# Reading a glutaredoxin surface, one substitution at a time

We began with a cysteine. It is the first of the pair in a Cys-x-x-Cys motif, the redox center of many glutaredoxins, and it sat in the middle of the surface our antibody was modelled to cover. The target was a glutaredoxin family protein from Bacillaceae, and the binder was an antibody Fv, with a heavy chain (HC) and a light chain (LC). Nothing here was measured: the structures were computed, and each substitution was judged by how a structure prediction model rated the resulting interface.

Target: MKKTLTLYGHDGCSFCVKAKGWLKENSIHYTMKDTTDEKNHQEFRQYNSPGVPLLVIKEQETQKEETIIGFTPERYTKALK

Starting design: VH: QVQLVQSGAEVKKPGSSVKVSCKASGGSISKFAVSWVRQAPGQGLEWMGWIFPKFNMANYAQKFQGRVIITADESSNTAYMELNSLKSEDTAVYYCAKNRPPEEIDGMMWFGTILDIWGQGTMVTVSS VL: DIVLTQTPLSLPVSLGDQASISCRSSQSLLGSLGIYPVHWYLQKPGQSPKLLIYKTSNRDSGVPDRFSGSGSGTDFTLKISRVEAEDLGVYFCSQQSSPESLTFGAGTKLELK

In silico complex, binder last:
Amino acid sequence: MKKTLTLYGHDGCSFCVKAKGWLKENSIHYTMKDTTDEKNHQEFRQYNSPGVPLLVIKEQETQKEETIIGFTPERYTKALK
Amino acid sequence: QVQLVQSGAEVKKPGSSVKVSCKASGGSISKFAVSWVRQAPGQGLEWMGWIFPKFNMANYAQKFQGRVIITADESSNTAYMELNSLKSEDTAVYYCAKNRPPEEIDGMMWFGTILDIWGQGTMVTVSS
Amino acid sequence: DIVLTQTPLSLPVSLGDQASISCRSSQSLLGSLGIYPVHWYLQKPGQSPKLLIYKTSNRDSGVPDRFSGSGSGTDFTLKISRVEAEDLGVYFCSQQSSPESLTFGAGTKLELK
């Protein structure tokens, strides 16, 4: 099953920076969407997230989405490995 | 401790505009977002929007989009709310309020819409 | 936008009563480990609102432990274990689902019978 990952956040958020670093260290492909950009912000709003980062995992065939709010290595490992 | 002091009461005619000021002391306005909330007489609270000067970002509630302009002047440590095309139903007390600084907890930077310090309010009366 | 419905709109009590105020959101709010972006404010007569409870259950500094907040998803509750005269006023819940979407409930007036 092919999945696409989108990470919403910005560099003023320490957990956003940590999430980016973890994904890079684990060679996991993702799209970064900086929430200070207006277009990305409008996309981000639809998820009703209480903060950043937000990881959206979209399964290509079904278009089903799973959201992971906040970053911990344990959370991302469980969701992605 | 941060304190917010607002400009004085205003009486306005329909069709005019009002600009309410909110001066911070005990902290820099560049370090927190400022929300504007209004309360019509005998009514509840209605959020209008906020400004986060550090990111040069302002957001508005849809009801006020196109009529409200929220700005900040970091050199005077003051936020402003301007409401245009006033109508009698805009008669209300207008509050500025400090968003609590974003907390980084549980793997997340939480949005700072916890309104922990409020100004004293500014009565705006719109009448002919 | 997310609508918050508070019940009751008026809550008459005697001093010493337990009080419970409900805040229901029109959509399930996203949260983690019992932490949701739901906050409670008290506005006493003639005063600005003051923060009481933030992120569902956290009491702000100086708020007595007779106040407690709870909830998840769509349903949030503020409880006062023993009402005192200083607790009278209008209680508002609020939520933030995004940086530009902050809404309040209509308020619950806690008043003496």

Numbering ran sequentially along each chain, not by an antibody scheme. The cysteine was target Cys13, flanked by His10, Ser14 and Phe15, with the Pro50-Gly51-Val52 loop close by. In the starting model, the long CDR-H3 did most of the work. HC Glu104 hydrogen-bonded to Ser14, HC Asp106 formed a salt bridge with Arg75, HC Met109 packed on Cys13, and HC Phe111 lay against the Pro50 loop. On the light chain, Glu100 paired with Arg45.

## 1. HC F55Y, HC M109L, LC P99V

The first variant carried three substitutions, in CDR-H2, CDR-H3 and CDR-L3, and it came out ahead of the starting design in the prediction. HC Tyr55 now packed on His10, which Phe55 had only grazed. HC Leu109 kept Cys13 and added Val52, while LC Val99 gave up His41 for light contact with Ser49 and Pro50. A plausible reason is better-filled greasy contact around Cys13, but the three changes were never separated. This variant became the baseline.

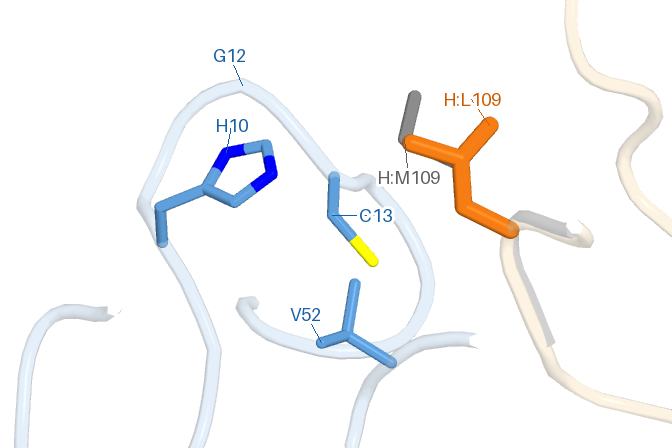
HC M109L with target His10, Gly12, Cys13 and Val52; the old side chain is gray, the new one orange and the target blue. Throughout, dashed lines are the polar contacts of just the one model drawn; the description keeps to bonds found in a majority of the models.

## 2. HC F111Y

Next came a single substitution near the end of CDR-H3, which adds one hydroxyl to an aromatic ring. It was predicted to be beneficial, and it became the baseline. Phe111 had packed on Gly51 and shared a backbone-backbone hydrogen bond with Pro50. Tyr111 kept both, reached Val52 and gained a hydrogen bond to His10. The likely benefit was a polar partner for His10 at no cost in aromatic surface.

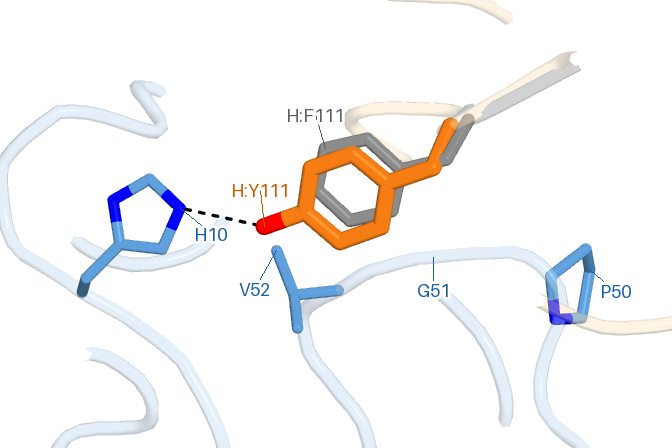
HC F111Y beside target His10, Pro50, Gly51 and Val52.

## 3. HC L109A

This variant trimmed the side chain facing Cys13 down to a methyl group. It fell far behind the baseline in the prediction. Ala109 still touched Cys13 and kept its backbone hydrogen bond with Val52, but the packing on Val52 was gone. Farther away, HC Asn56 lost its hydrogen bond to the backbone of Thr36. The simplest inference is that alanine was too small to fill the space leucine had occupied.

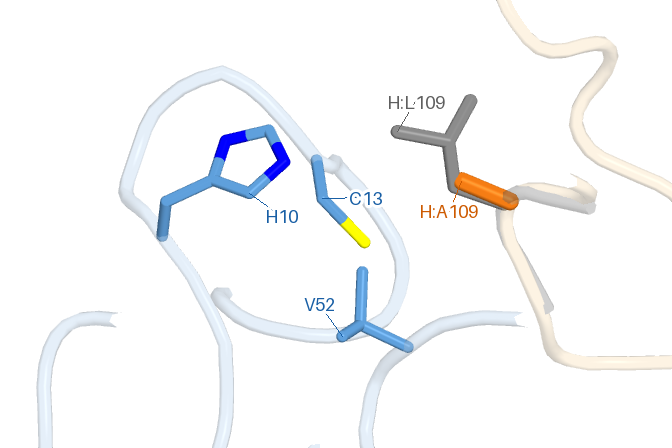
HC L109A with target His10, Cys13 and Val52.

## 4. HC E104F, HC L109N

Here two CDR-H3 positions changed together: the acid at Ser14 became an aromatic, and the leucine at Cys13 became a polar amide. The pair was predicted to be strongly deleterious. The model could no longer place the binder with confidence, so there were no new contacts to read. Glu104 had bonded to Ser14 and packed on Phe15, and neither phenylalanine nor asparagine offers the chemistry it replaced. Which one did more harm was not resolved.

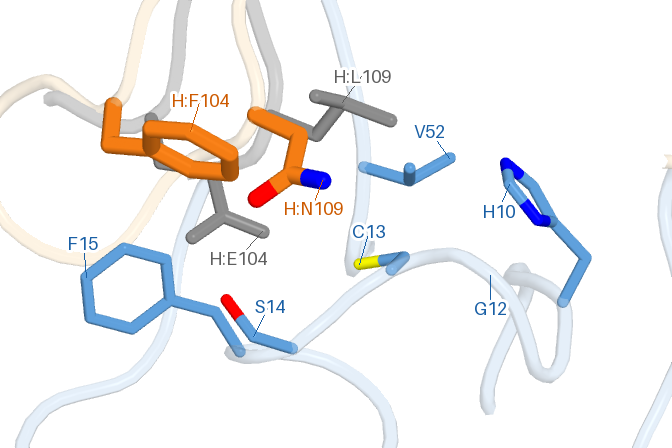
HC L109N and HC E104F, with target His10, Gly12, Cys13, Ser14, Phe15 and Val52.

## 5. HC Y111W

Position 111 returned, this time with a larger aromatic. The prediction put this variant far behind the baseline. Trp111 kept the backbone hydrogen bond with Pro50 but lost the one to His10, along with the packing on Gly51 and Val52. HC Leu109 also let go of Val52. Tryptophan is bulkier than tyrosine and has no hydroxyl, so a poor fit in this spot seems likely.

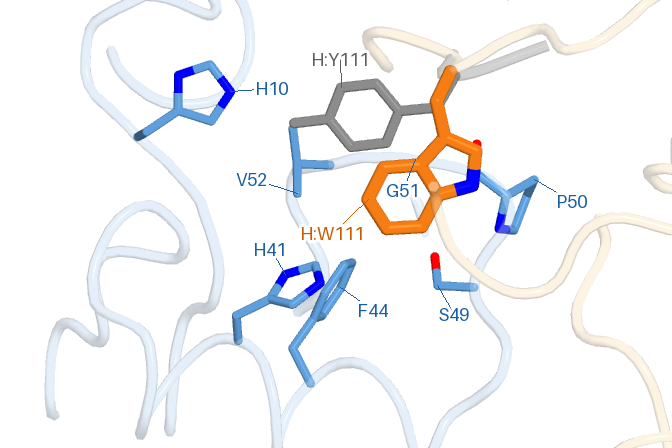
HC Y111W near target His10, His41, Phe44, Ser49, Pro50, Gly51 and Val52.

## 6. HC E104R, LC V99T

One substitution reversed the charge opposite Ser14, and the other made a CDR-L3 valine polar. Together they were predicted to be strongly deleterious, and the binder settled into a different pose. Arg104 held no steady contact with the target. LC Thr99 did find some, with a side-chain hydrogen bond to the backbone of Pro50 and packing on Pro50 and Gly51. Those gains evidently did not make up the loss, and swapping acid for base at 104 is the likelier culprit, though not an isolated one.

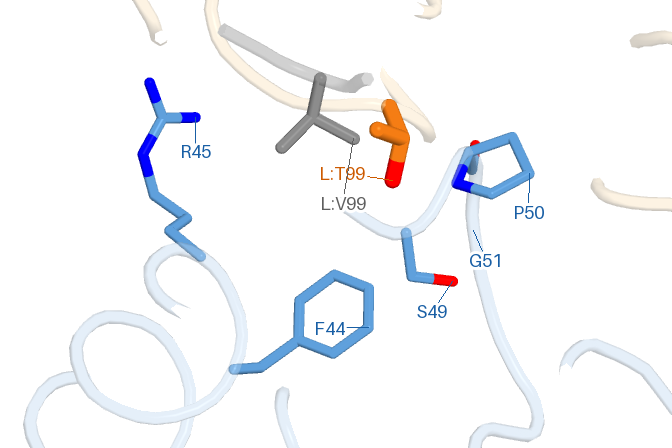
LC V99T with target Phe44, Arg45, Ser49, Pro50 and Gly51.

## 7. HC Y111G

What if the tyrosine side chain were simply removed? This variant came out far behind in the prediction, with no pose the model would commit to. Tyr111 had supplied the hydrogen bond to His10 and the packing on Gly51 and Val52. Glycine has no side chain to do either, and it may also have loosened the loop.

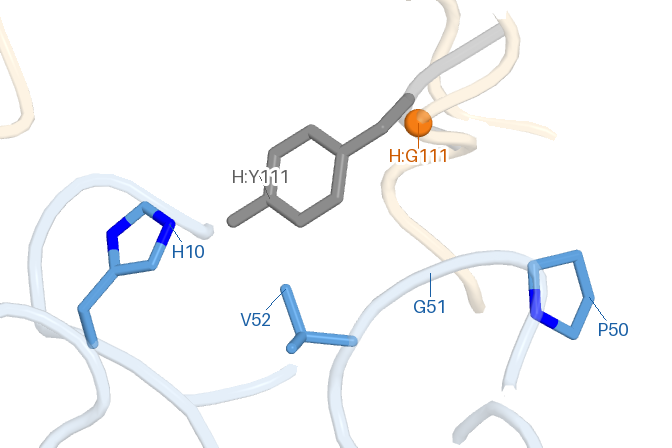
HC Y111G with target His10, Pro50, Gly51 and Val52.

## 8. HC E104R, LC S97T, LC S98Y

The arginine came back at 104, now with two larger residues in CDR-L3. The variant trailed the baseline in the prediction, plainly but less severely than the previous few. The pose changed again, and Arg104 again had no lasting contact. LC Ser98 had packed on Asn48, whereas Tyr98 packed on Arg45; LC Thr97 touched nothing steadily. Losing the acid at Ser14 is once more a reasonable suspect, but the three effects remain tangled.

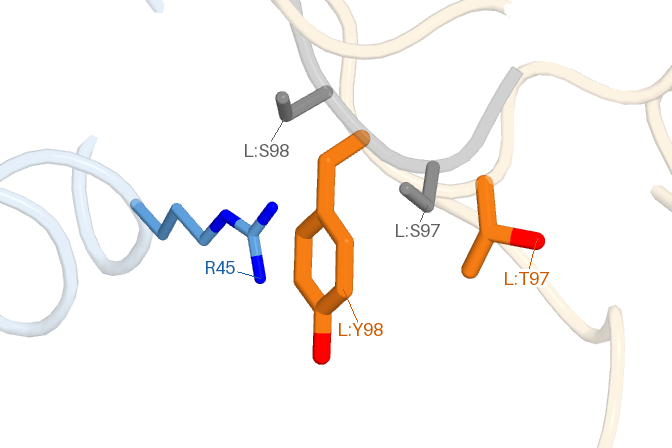
LC S98Y and LC S97T, with target Arg45 and the old binder laid onto the new pose.

## 9. HC A58T, HC G107V

This variant paired a small CDR-H2 change, near His41 and Arg45, with a branched residue in place of a CDR-H3 glycine. It was predicted to be strongly deleterious, and confidence in the pose collapsed. Gly107 had made a backbone-backbone hydrogen bond with Phe71. Valine's bulk may have disturbed that close approach, but from this variant alone A58T could not be cleared.

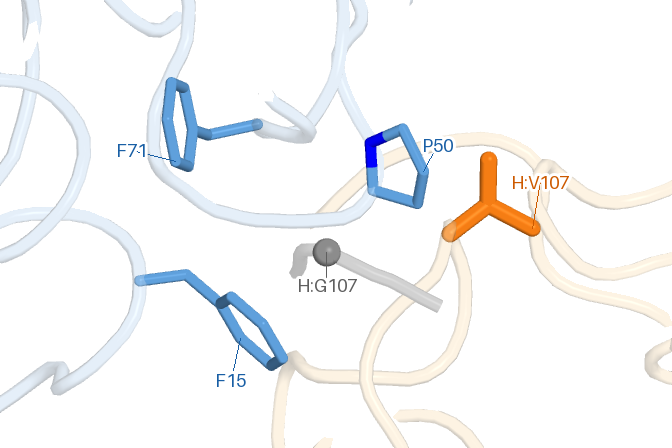
HC G107V laid onto the earlier design's pose, with target Phe15, Pro50 and Phe71.

## 10. HC E104L, HC M108S

The next pair removed the acid at 104 and swapped a greasy methionine for a small polar serine. It ended far behind in the prediction, and the pose shifted. Met108 had packed on Pro50, Gly51 and Ile69; neither Ser108 nor Leu104 held a steady contact. Leucine cannot hydrogen-bond through its side chain, and serine offers little greasy surface, so both may have contributed.

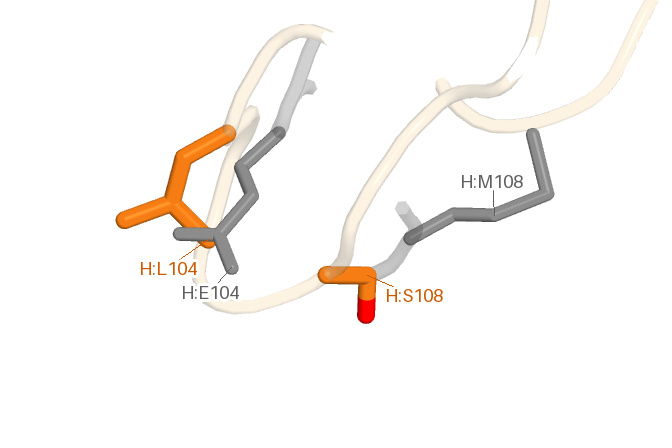
HC M108S and HC E104L, with the old binder laid onto the new pose and no target residue close enough to be drawn.

## 11. HC L109I, LC S98L

Leucine to isoleucine looks gentle: same atoms, different branching. With LC S98L alongside, it was predicted to be strongly deleterious. Ile109 still packed on Cys13 but not on Val52, and HC Glu104 lost both hydrogen bonds to Ser14. LC Leu98 stayed on Asn48, much as the serine had. The altered shape at 109 is the likelier cause, though the pair was not split.

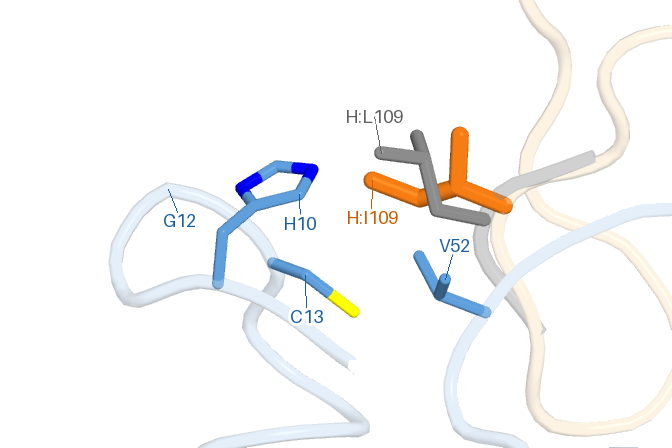
HC L109I with target His10, Gly12, Cys13 and Val52.

## 12. HC N56Y, HC Y111T

One substitution placed a large ring in CDR-H2, and the other took one out of CDR-H3. The variant was far behind the baseline in the prediction. Tyr56 lost Asn56's hydrogen bond to the backbone of Thr36, and Thr111 kept only its backbone bond with Pro50. New hydrogen bonds from HC Asn59 to Arg45 and from LC Ser97 to Asn48 did not rescue it. Threonine has a hydroxyl but no ring, which suggests that position 111 needed both.

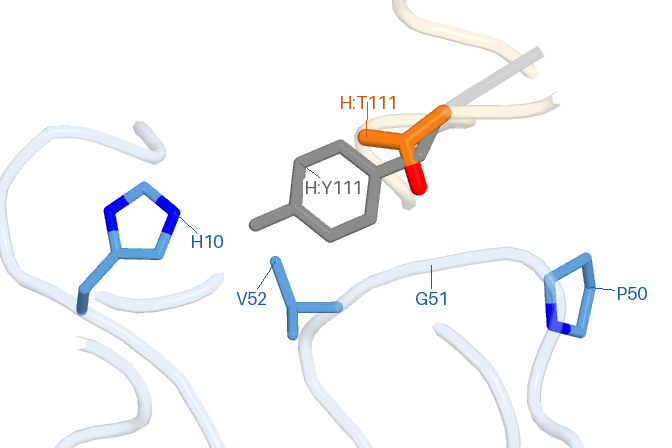
HC Y111T with target His10, Pro50, Gly51 and Val52.

## 13. HC Y55H, HC L109F, LC S98Q

Three loops changed at once here, with an aromatic now facing Cys13. The outcome was predicted to be strongly deleterious. Phe109 packed on Cys13 and gained Phe15 but lost Val52, while His55 moved from His10 to Thr36. LC Gln98 stayed on Asn48. Phenylalanine may have been too large for leucine's place, although the histidine could share the blame.

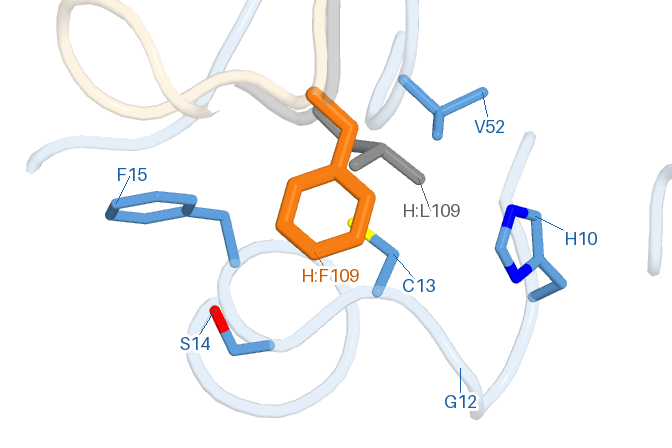
HC L109F with target His10, Gly12, Cys13, Ser14, Phe15 and Val52.

## 14. HC G107V

Now the glycine substitution stood alone, without A58T. It was again far behind in the prediction, and again no trustworthy pose emerged. So G107V was enough by itself to cause a large predicted loss. Where Gly107 met Phe71 backbone to backbone, there was probably no room for a branched side chain.

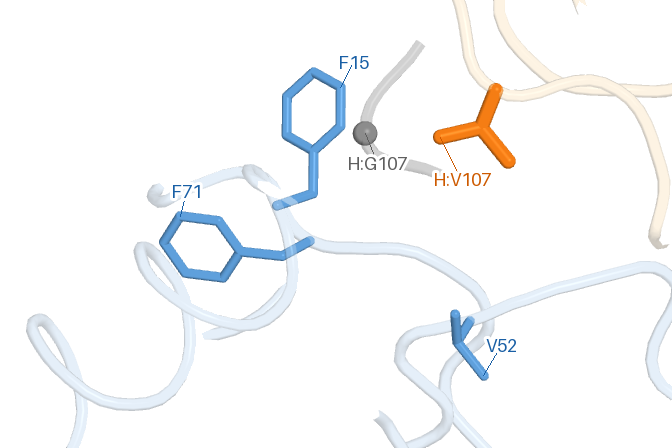
HC G107V laid onto the earlier design's pose, with target Phe15, Val52 and Phe71.

## 15. HC M108I, LC E100N

This variant kept position 108 greasy and removed a charge from CDR-L3. It came out ahead in the prediction and became the baseline. Ile108 held Gly51 and Ile69 but dropped Pro50, which LC Leu30 picked up. LC Glu100 had formed a salt bridge with Arg45; Asn100 instead hydrogen-bonded to that residue's backbone. On paper this looks like an even trade, so the contacts do not really explain the gain.

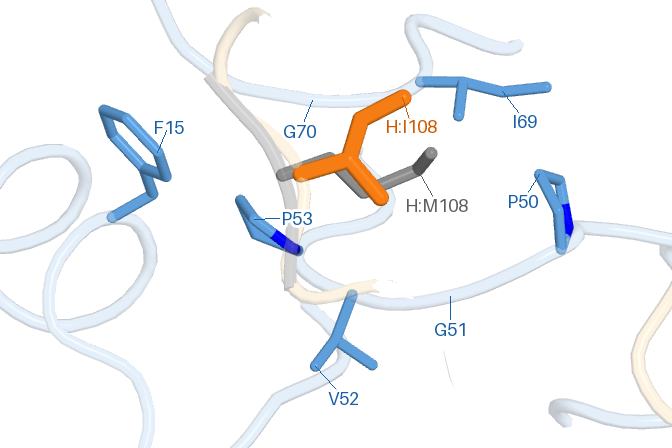
HC M108I with target Phe15, Pro50, Gly51, Val52, Pro53, Ile69 and Gly70.

## 16. HC G112P, LC S32E

The last pair involved two residues that had made no steady contact: a glycine late in CDR-H3 and a serine in CDR-L1. It was predicted to be beneficial, and it was carried forward. LC Glu32 now packed on Ile69. Pro112 still touched nothing, though proline's rigidity may have steadied the loop. HC Glu104 lost its bond to the backbone of Ser14 but kept another to that residue. The two substitutions were not tested apart.

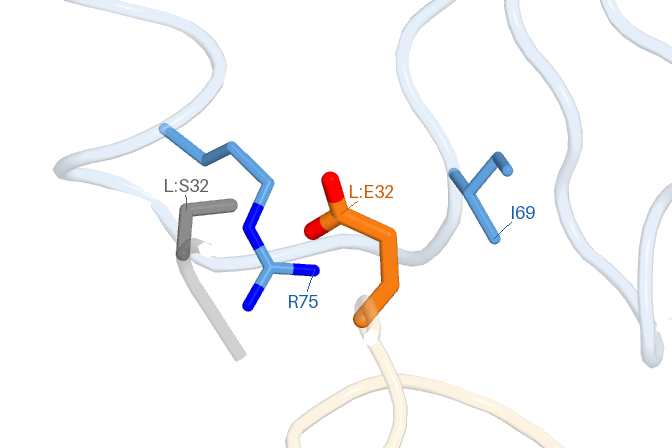
LC S32E with target Ile69 and Arg75, the old binder laid onto the new pose.

That variant was the overall best, predicted to be far better than the starting design.

Final design: VH: QVQLVQSGAEVKKPGSSVKVSCKASGGSISKFAVSWVRQAPGQGLEWMGWIFPKYNMANYAQKFQGRVIITADESSNTAYMELNSLKSEDTAVYYCAKNRPPEEIDGILWYPTILDIWGQGTMVTVSS VL: DIVLTQTPLSLPVSLGDQASISCRSSQSLLGELGIYPVHWYLQKPGQSPKLLIYKTSNRDSGVPDRFSGSGSGTDFTLKISRVEAEDLGVYFCSQQSSVNSLTFGAGTKLELK

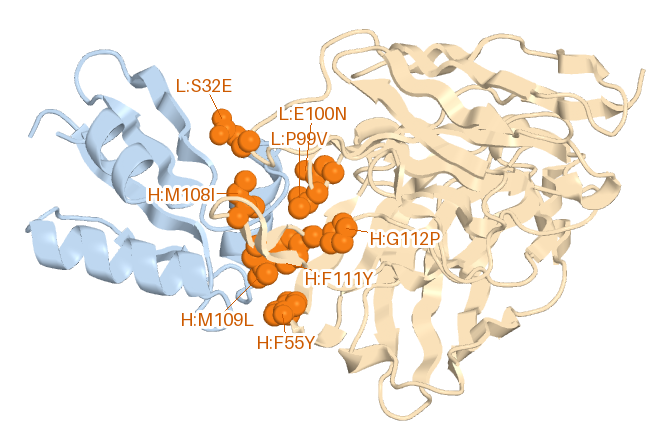
The whole final complex, target pale blue and binder pale orange, with the side chains that differ from the start as orange spheres.

## What this target wants from a binder

The predictions favored a CDR-H3 that did several distinct jobs. Position 111 gave the clearest lesson: tyrosine beat phenylalanine, and tryptophan and glycine each failed alone. It wants a ring of that size with a hydroxyl for His10. Position 109, facing Cys13 and Val52, favored leucine. Alanine failed alone; asparagine, isoleucine and phenylalanine failed in company, so their cases are weaker. Position 107 should stay glycine, at least rather than valine.

At 104, keep the acid near Ser14 and Phe15. Phenylalanine, arginine and leucine all trailed there, though always alongside other changes. Position 108 seems to want a greasy side chain against Gly51 and Ile69. HC Asp106, with its salt bridge to Arg75, was never varied and is best left alone.

Around the edges, HC Tyr55 on His10 and HC Asn56 at Thr36 look worth keeping, on thinner evidence. The light chain was more forgiving: asparagine could replace the acid at Arg45, and a glutamate near Ile69 was accepted, both within winning pairs. Above all, avoid shrinking, overfilling or recharging the center of CDR-H3, and don't judge a variant by counting its contacts alone.